# Fitting a minibinder to the aromatic and charged face of a glutaredoxin

The site on this glutaredoxin family protein from an Actinomycetes bacterium posed a mixed chemical problem. Aromatic side chains lay in loops among acids and arginines, so a binder had to cover nonpolar surface without stranding charges away from water. All structures and binding effects here were inferred by computation rather than observed.

Target sequence: MRAVNDLPASRVQLIGKPECHLCDEAREVVQMVCDEMNVAFLERSILDDPDLYDEYWERIPVVLVDERVLEFWRINPERLRGALS

Starting binder, 65 residues: MKKKKKPKRRARAWREILEIFAEKFRENPDDAEDIFDNIITTAPDEDDEDIREFIEEIKKFKKKD

Predicted complex (target, then binder):
């Protein structure tokens, strides 16, 4: 589960929801870059957390790096790579 | 200023989001249509006038019919 104390909740978080085409496309990009960079990502659904829904419903899919919004709606793999370098 | 309630956090964020949406629409209309559909299908069902106003602003980009 957590190999280190309070493993950073993965540097990369993808906020989306089920049955979301944009979210599926974003996941594909995030998965590809994270595999390439040897980092994990955590996917979260706005349907599971009302605060998350309130914050992001109009912007999903959202990619956070280090708890900051990197991009939303469409994810540029080059920008994600840069944020992880 | 007495007539104006304190600004809601969502209303401020929505103005920024609308500006970014307009830019995305200009840059890539096909993506903008997908984004619009995602917003509409994700919007809360609740009866919230700020949400309704935001949705109306988003719909302006799609042009009637």
């Amino acid at each position: 589960m957590r190999a280190v104390n309070d493993l950073p909740a993965s540097r990369v978080q993808l906020i989306g929801k089920p049955e979301c085409h944009l979210c599926d496309e974003a996941r594909e990009v995030v998965q590809m870059v994270c595999d390439e960079m040897n980092v994990a990502f955590l996917e979260r659904s706005i349907l599971d957390d009302p605060d998350l829904y309130d914050e992001y419903w109009e912007r999903i899919p959202v990619v956070l790096v280090d708890e900051r919004v990197l991009e939303f709606w469409r994810i540029n793999p080059e920008r994600l790579r840069g944020a992880l370098s | 200023m007495k007539k104006k309630k304190k600004p809601k956090r969502r209303a401020r964020a929505w103005r920024e989001i609308l500006e970014i949406f307009a830019e995305k629409f200009r840059e890539n209309p096909d993506d903008a249509e997908d984004i619009f559909d995602n917003i509409i299908t994700t919007a809360p069902d609740e009866d919230d006038e700020d949400i309704r106003e935001f949705i109306e602003e988003i719909k302006k980009f799609k042009k009637k019919d």

The binder's first helix ran past the target's Asp54, Glu58 and Trp73, its second met Leu22 and Arg74, and its third lay against Trp57. Each mutant was made from the baseline, the best design up to that point.

## Ile17Leu, Ile35Arg and Ala43Lys

The binder's Ile17 rested against the target's Glu58, Arg59 and Trp73, while its Ile35 met Trp73 and its Ala43 met Trp57. In the predictions, these changes appeared to compromise binding, and they were dropped. The leucine no longer reached the target's Trp73, and the arginine brought positive charge near its Arg74. Either could have contributed.

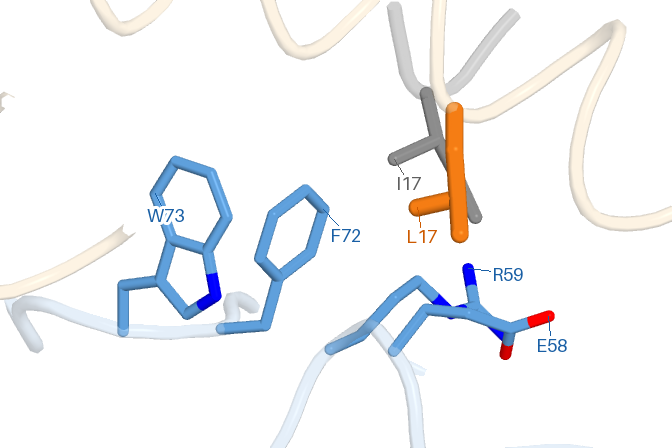
Ile17Leu beside the target's Glu58, Arg59, Phe72 and Trp73, with the old side chain gray, the new one orange and target residues blue. Only one of the repeated predictions is pictured each time, with dashes for its possible hydrogen bonds; the text counts only contacts that most of the models share.

## Arg9Lys

Arg9, on the binder's first helix, formed salt bridges with the target's Asp54 and Glu55. With lysine in its place, the binder was predicted to bind about as before, so the baseline stood. Lysine kept the charge but only grazed the target's Glu55, suggesting that these bridges added little.

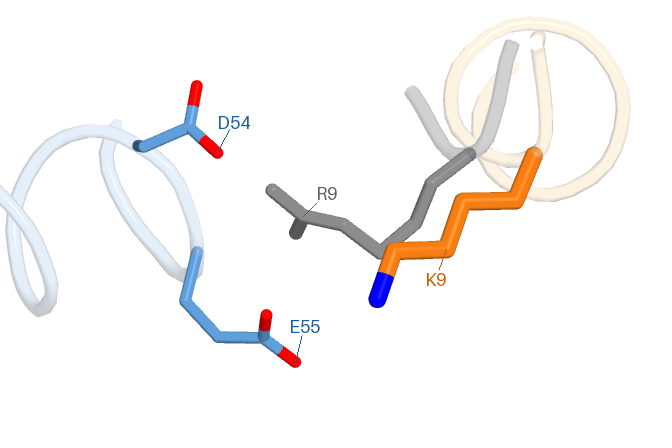
Arg9Lys with the target's Asp54 and Glu55.

## Arg9Val

This change replaced the same bridging arginine with a small, uncharged side chain. Carrying it, the binder was expected to bind much like the baseline, and arginine stayed. Valine made no lasting contact with the target. Exposed salt bridges often gain little over hydration, which may explain the tolerance.

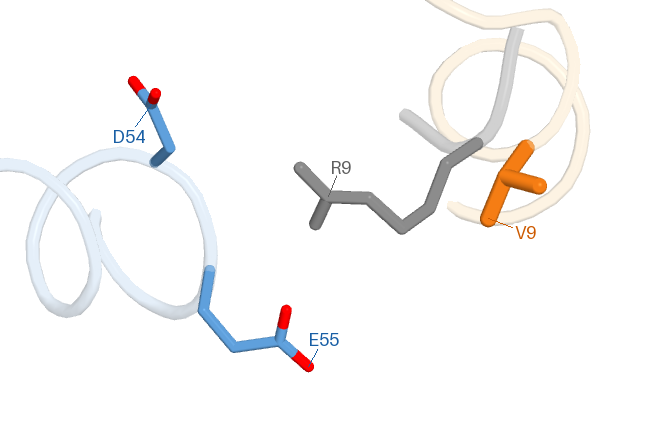
Arg9Val with the target's Asp54 and Glu55.

## Ala43Asn and Phe54Tyr

The binder's loop residue Ala43 and third-helix Phe54 both touched the target's Trp57, and Phe54 also met Glu58. The changes were predicted to leave the binder far less able to bind and were discarded. The complex could not be modelled reliably. Both added polar groups beside the target's tryptophan, a plausible but unconfirmed cost.

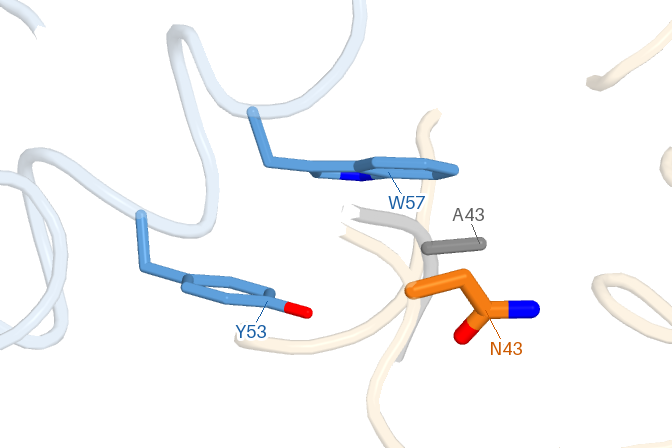
Ala43Asn with the target's Tyr53 and Trp57.

## Lys5Leu, Lys24Arg and Asp34Glu

The binder's Lys5 had no regular partner, and its Lys24 lay against the target's Trp73. Its Asp34 touched the target's Leu22 and paired with Arg74. Compared with the baseline, this mutant showed a gain in predicted affinity and replaced it.

The longer Glu34 kept those contacts, despite approaching the target's like-charged Glu25. Arg24 brushed the target's Phe72, Trp73 and Arg74, while Leu5 remained free. These contacts did not clearly explain the gain.

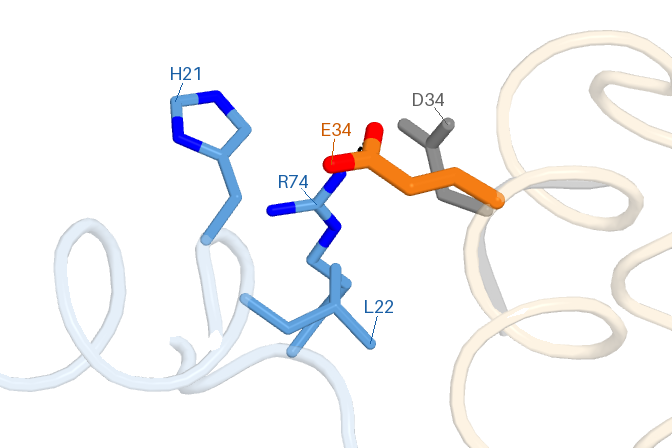
Asp34Glu with the target's His21, Leu22 and Arg74.

## Ala13Ile and Asp65Gln

Neither Ala13, in the binder's first helix, nor its terminal Asp65 consistently touched the target. Following these changes, the binder was expected to bind more tightly, and both were kept. Ile13 just reached the target's Arg59, the binder's Arg9 gained a salt bridge to Glu55, and Gln65 stayed clear. Extra nonpolar cover may have helped, though the changes were not separated.

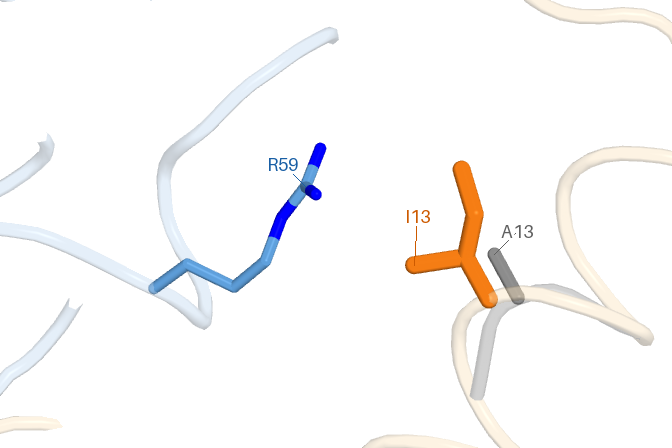
Ala13Ile with the target's Arg59.

## Ile13Asp and Ile17Asp

The binder's Ile13 grazed the target's Arg59, and its Ile17 spanned Glu58, Arg59 and Trp73. In the models, this pair appeared to compromise binding severely and was rejected.

Asp13 lost contact. Asp17 paired with the target's Arg59, but sat near Glu58 and left Trp73. The binder's Arg12 and Glu16 formed new salt bridges while its Arg9 and Arg10 lost theirs. The rearranged charges apparently could not replace nonpolar packing.

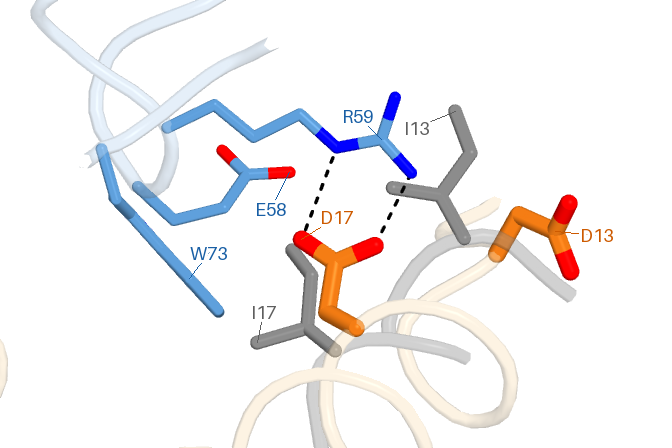
Ile17Asp and Ile13Asp with the target's Glu58, Arg59 and Trp73.

## Ile17Arg

Here a positive charge replaced the binder's isoleucine against the target's Glu58, Arg59 and Trp73. The binder was then predicted to bind more loosely, and the baseline stood. Arginine paired with the target's Glu58 but came near Arg59 and missed Trp73, while the binder's Arg9 and Arg10 again lost salt bridges. With opposite charges side by side on the target, either sign probably met some repulsion.

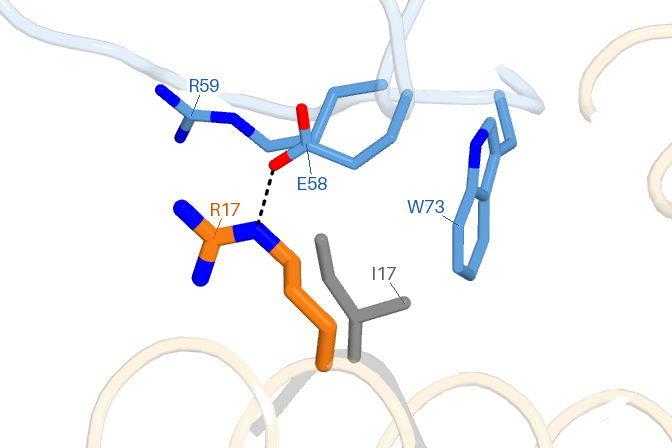
Ile17Arg with the target's Glu58, Arg59 and Trp73.

## Ile39Thr and Phe54Trp

Ile39, on the binder's second helix, leaned on the target's Trp73, while its Phe54 met Trp57 and Glu58. Carrying both changes, the binder was expected to bind worse than the baseline, so neither was kept. The larger ring held the same partners, but threonine made only glancing contacts, and the binder's Phe21 came away from the target's Trp73. Thinner packing around that tryptophan was a possible cause.

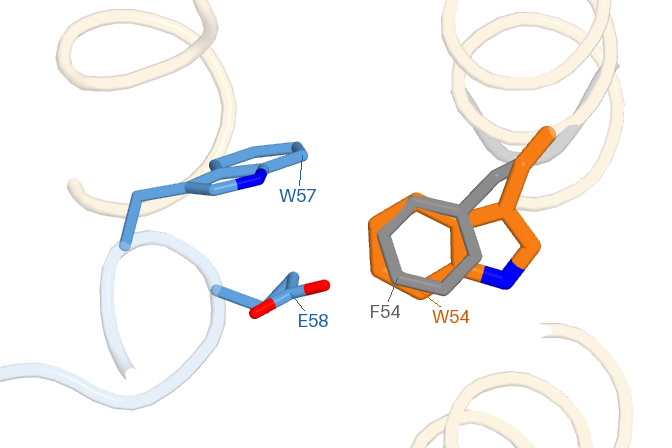
Phe54Trp with the target's Trp57 and Glu58.

## Lys2His and Asn38Gln

The binder's Lys2 was unengaged, whereas its Asn38 touched the target's Leu22 and hydrogen-bonded to the Ile60 backbone. The mutant was predicted to be about as able to bind and was not adopted. Glutamine kept the packing but lost the hydrogen bond, and histidine reached the target's Pro50. Either the bond mattered little or the changes offset each other.

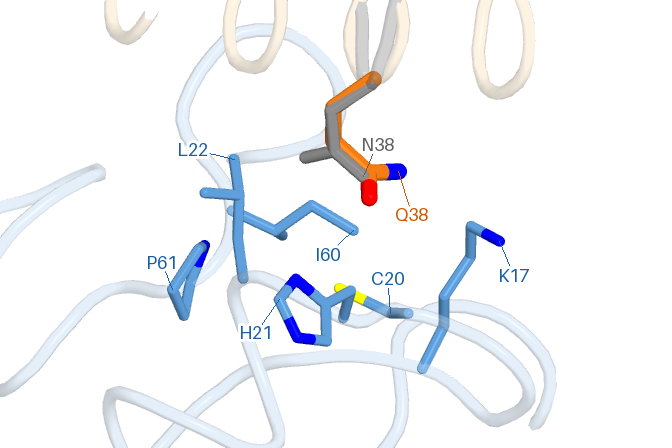
Asn38Gln with the target's Lys17, Leu22, Ile60 and their neighbors.

## Trp14Lys and Thr42Ser

The binder's Trp14 lay against the target's Glu58 and hydrogen-bonded to it. Its Thr42 nestled among the target's Lys17, Trp57 and Ile60, with a backbone hydrogen bond to Tyr53. Relative to the baseline, this mutant showed a loss of computed affinity and was set aside.

The new lysine hardly reached the target's Glu58, despite their opposite charges. Serine gained a hydrogen bond to the target's Lys17 but, lacking threonine's methyl, left Ile60. Lost packing at either position could have been responsible.

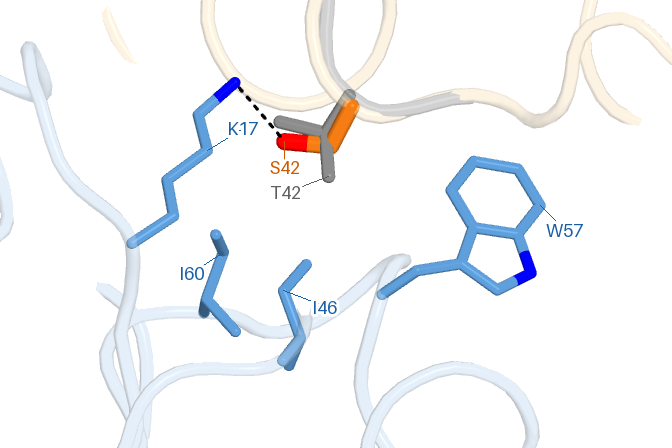
Thr42Ser with the target's Lys17, Ile46, Trp57 and Ile60.

## Leu5Glu and Ile35Ser

The binder's Leu5 had by now settled against the target's Glu55, and its Ile35 still met Trp73. After these changes, the binder was expected to bind far less tightly, and both were dropped.

Glu5 lost contact, perhaps repelled by the acidic patch. Serine still touched the target's Trp73 but offered less nonpolar surface. The binder's Arg10, Ile17 and Arg24 also lost contacts, suggesting a wider disturbance.

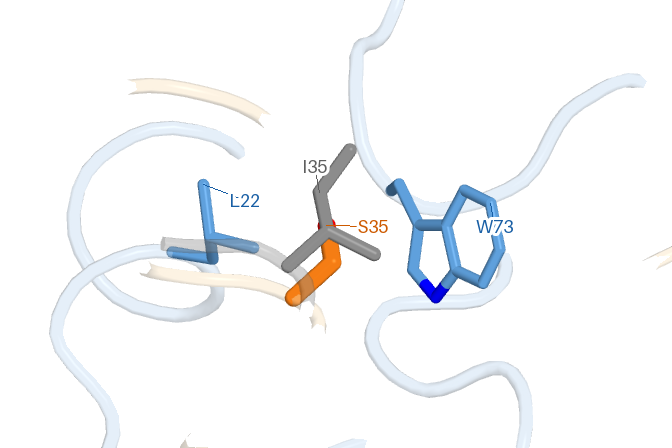
Ile35Ser with the target's Leu22 and Trp73.

## Phe21Tyr, Glu34Tyr and Phe54Val

The binder's Phe21 and Phe54 lay against the target's Trp73 and Trp57, respectively, and its Glu34 paired with Arg74. In the calculations, this set appeared to weaken binding greatly and was rejected. No dependable binding geometry emerged. Losing a charge partner while altering the rings against both tryptophans left several possible causes.

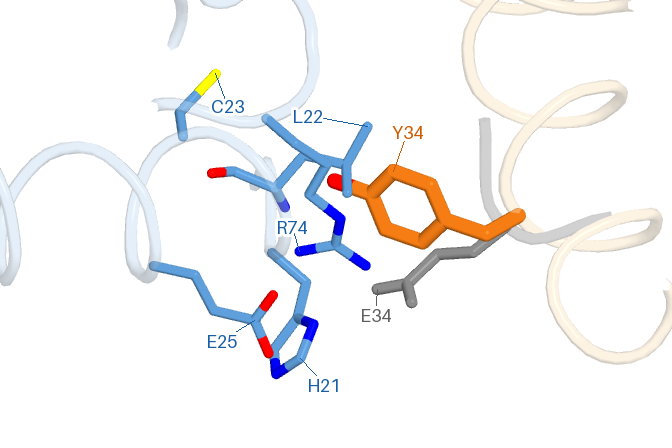
Glu34Tyr, laid onto the earlier design's pose, with the target's His21, Leu22, Glu25 and Arg74.

## Ile20Glu and Ala43Met

In the baseline, the binder's Ile20 touched the target's Trp73, and its Ala43 touched Trp57. With these changes, the binder was predicted to bind more tightly and became the new baseline.

Glu20 lay along the target's Phe72 and Trp73. Met43 kept the Trp57 contact and added a backbone hydrogen bond to the target's Tyr53. Methionine's flexible, nonpolar chain plausibly suited the ring, but the credit could not be divided.

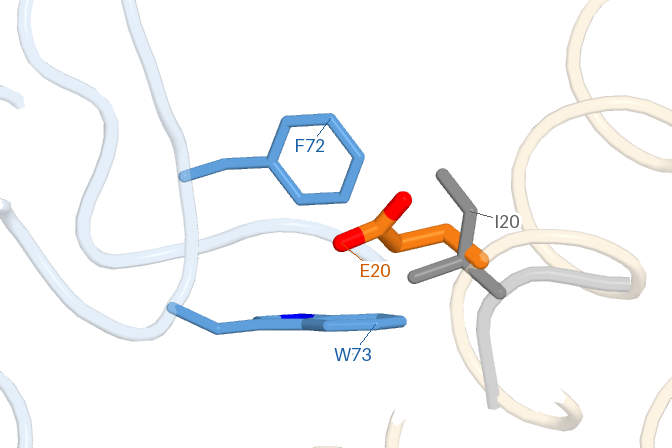
Ile20Glu with the target's Phe72 and Trp73.

## Phe21Ser and Ile35Lys

The binder's Phe21 and Ile35 met the target's Trp73 from different helices. Carrying these changes, the binder was expected to bind far worse than the baseline, which stood. The model could not place it with confidence. Removing nonpolar cover from the tryptophan was a likely cause, consistent with the earlier mutants containing arginine or serine at binder position 35.

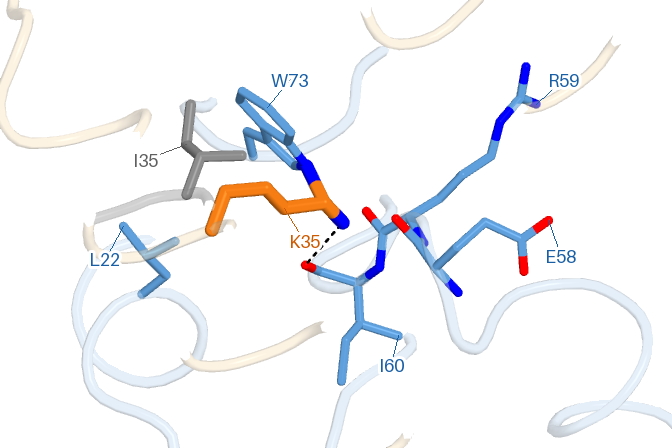
Ile35Lys with the target's Leu22, Arg59, Ile60 and Trp73.

## Arg24Glu and Met43Arg

The binder's Arg24 now lay on the target's Trp73 and hydrogen-bonded to the Phe72 backbone, while its Met43 engaged Tyr53 and Trp57. The changes were predicted to leave the binder much less able to bind and were discarded. No trustworthy complex was obtained. Glutamate could not donate arginine's hydrogen bond, and a charge may have suited the target's Trp57 poorly.

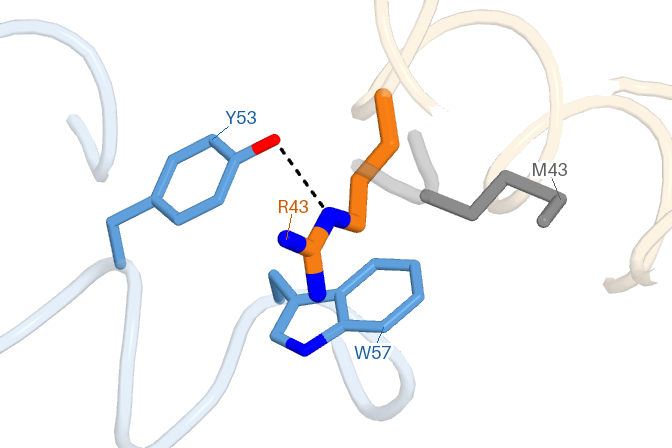
Met43Arg with the target's Tyr53 and Trp57.

## Ile17Val

This change trimmed a carbon from the binder's isoleucine against the target's Glu58, Arg59 and Trp73. Compared with the baseline, the mutant showed a gain in predicted affinity and was adopted.

Valine released the target's Glu58 but kept Arg59 and Trp73, and the binder's Ile13 settled more firmly against Arg59. Leucine, aspartate and arginine had all lost the tryptophan contact, so a compact, beta-branched, nonpolar side chain probably fitted best.

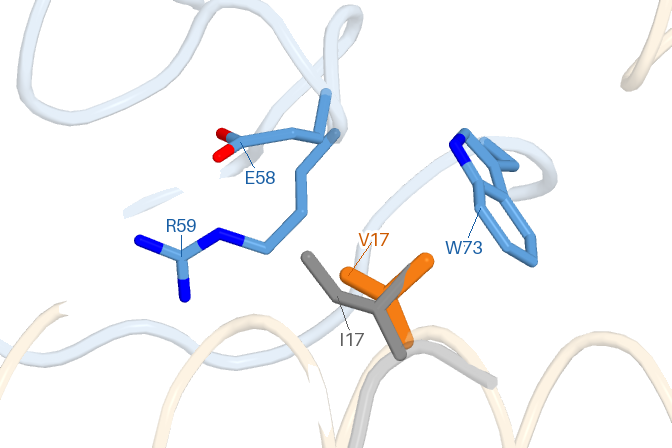
Ile17Val with the target's Glu58, Arg59 and Trp73.

## Lys63Glu and Lys64Ala

Both lysines sat at the end of the binder's third helix, without stable target contacts. Following the changes, the binder was expected to bind about as tightly as the baseline, which was retained. Neither replacement engaged the target, which probably explained the indifference to charge.

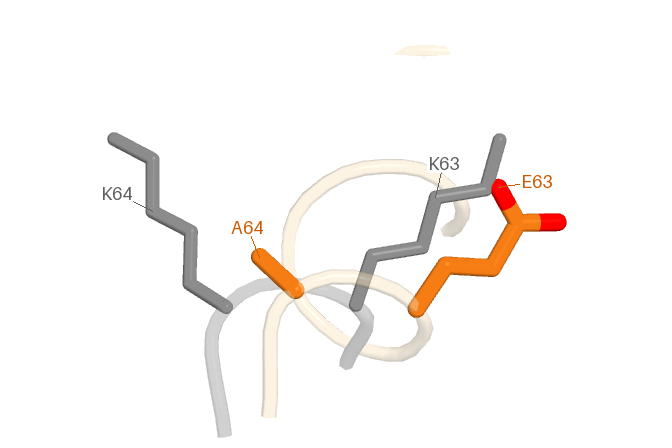
Lys63Glu and Lys64Ala, with no target residue close enough to be drawn.

## The resulting design

The best design carried Lys5Leu, Ala13Ile, Ile17Val, Ile20Glu, Lys24Arg, Asp34Glu, Ala43Met and Asp65Gln. It was predicted to bind far better than the starting binder, with a confidently modelled interface.

Its sequence: MKKKLKPKRRARIWREVLEEFAERFRENPDDAEEIFDNIITTMPDEDDEDIREFIEEIKKFKKKQ

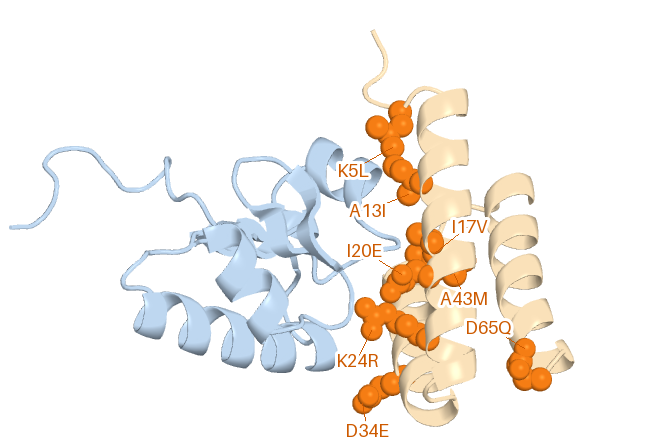
The whole final complex, with the target pale blue, the binder pale orange and side chains that differ from the start as orange spheres.

## What this target wanted

The predictions favored nonpolar cover for the target's tryptophans. The binder's Val17, Phe21, Ile35 and Ile39 surrounded Trp73, while its Thr42, Met43, Pro44, Ile51 and Phe54 enclosed Trp57. Position 17 gave the clearest evidence, since valine improved predicted binding on its own and arginine reduced it. Most other preferences rested on combined changes.

Around those cores, the favored binder placed Trp14 against the target's Glu58, Ile13 against Arg59 and Leu5 against Asp54 and Glu55. Its Arg10 paired with the target's Asp54 and Glu58, its Asp31 and Glu34 paired with Arg74, and its Glu20 and Arg24 lined the Phe72 loop. Binder positions 9, 63 and 64 tolerated the changes tried.

The predictions argued against charge at binder position 17 and, less directly, against polar or charged side chains at 21, 35, 39 and 43 or replacing Phe54. A new salt bridge was a poor trade when it came at the cost of packing against the target's Trp73.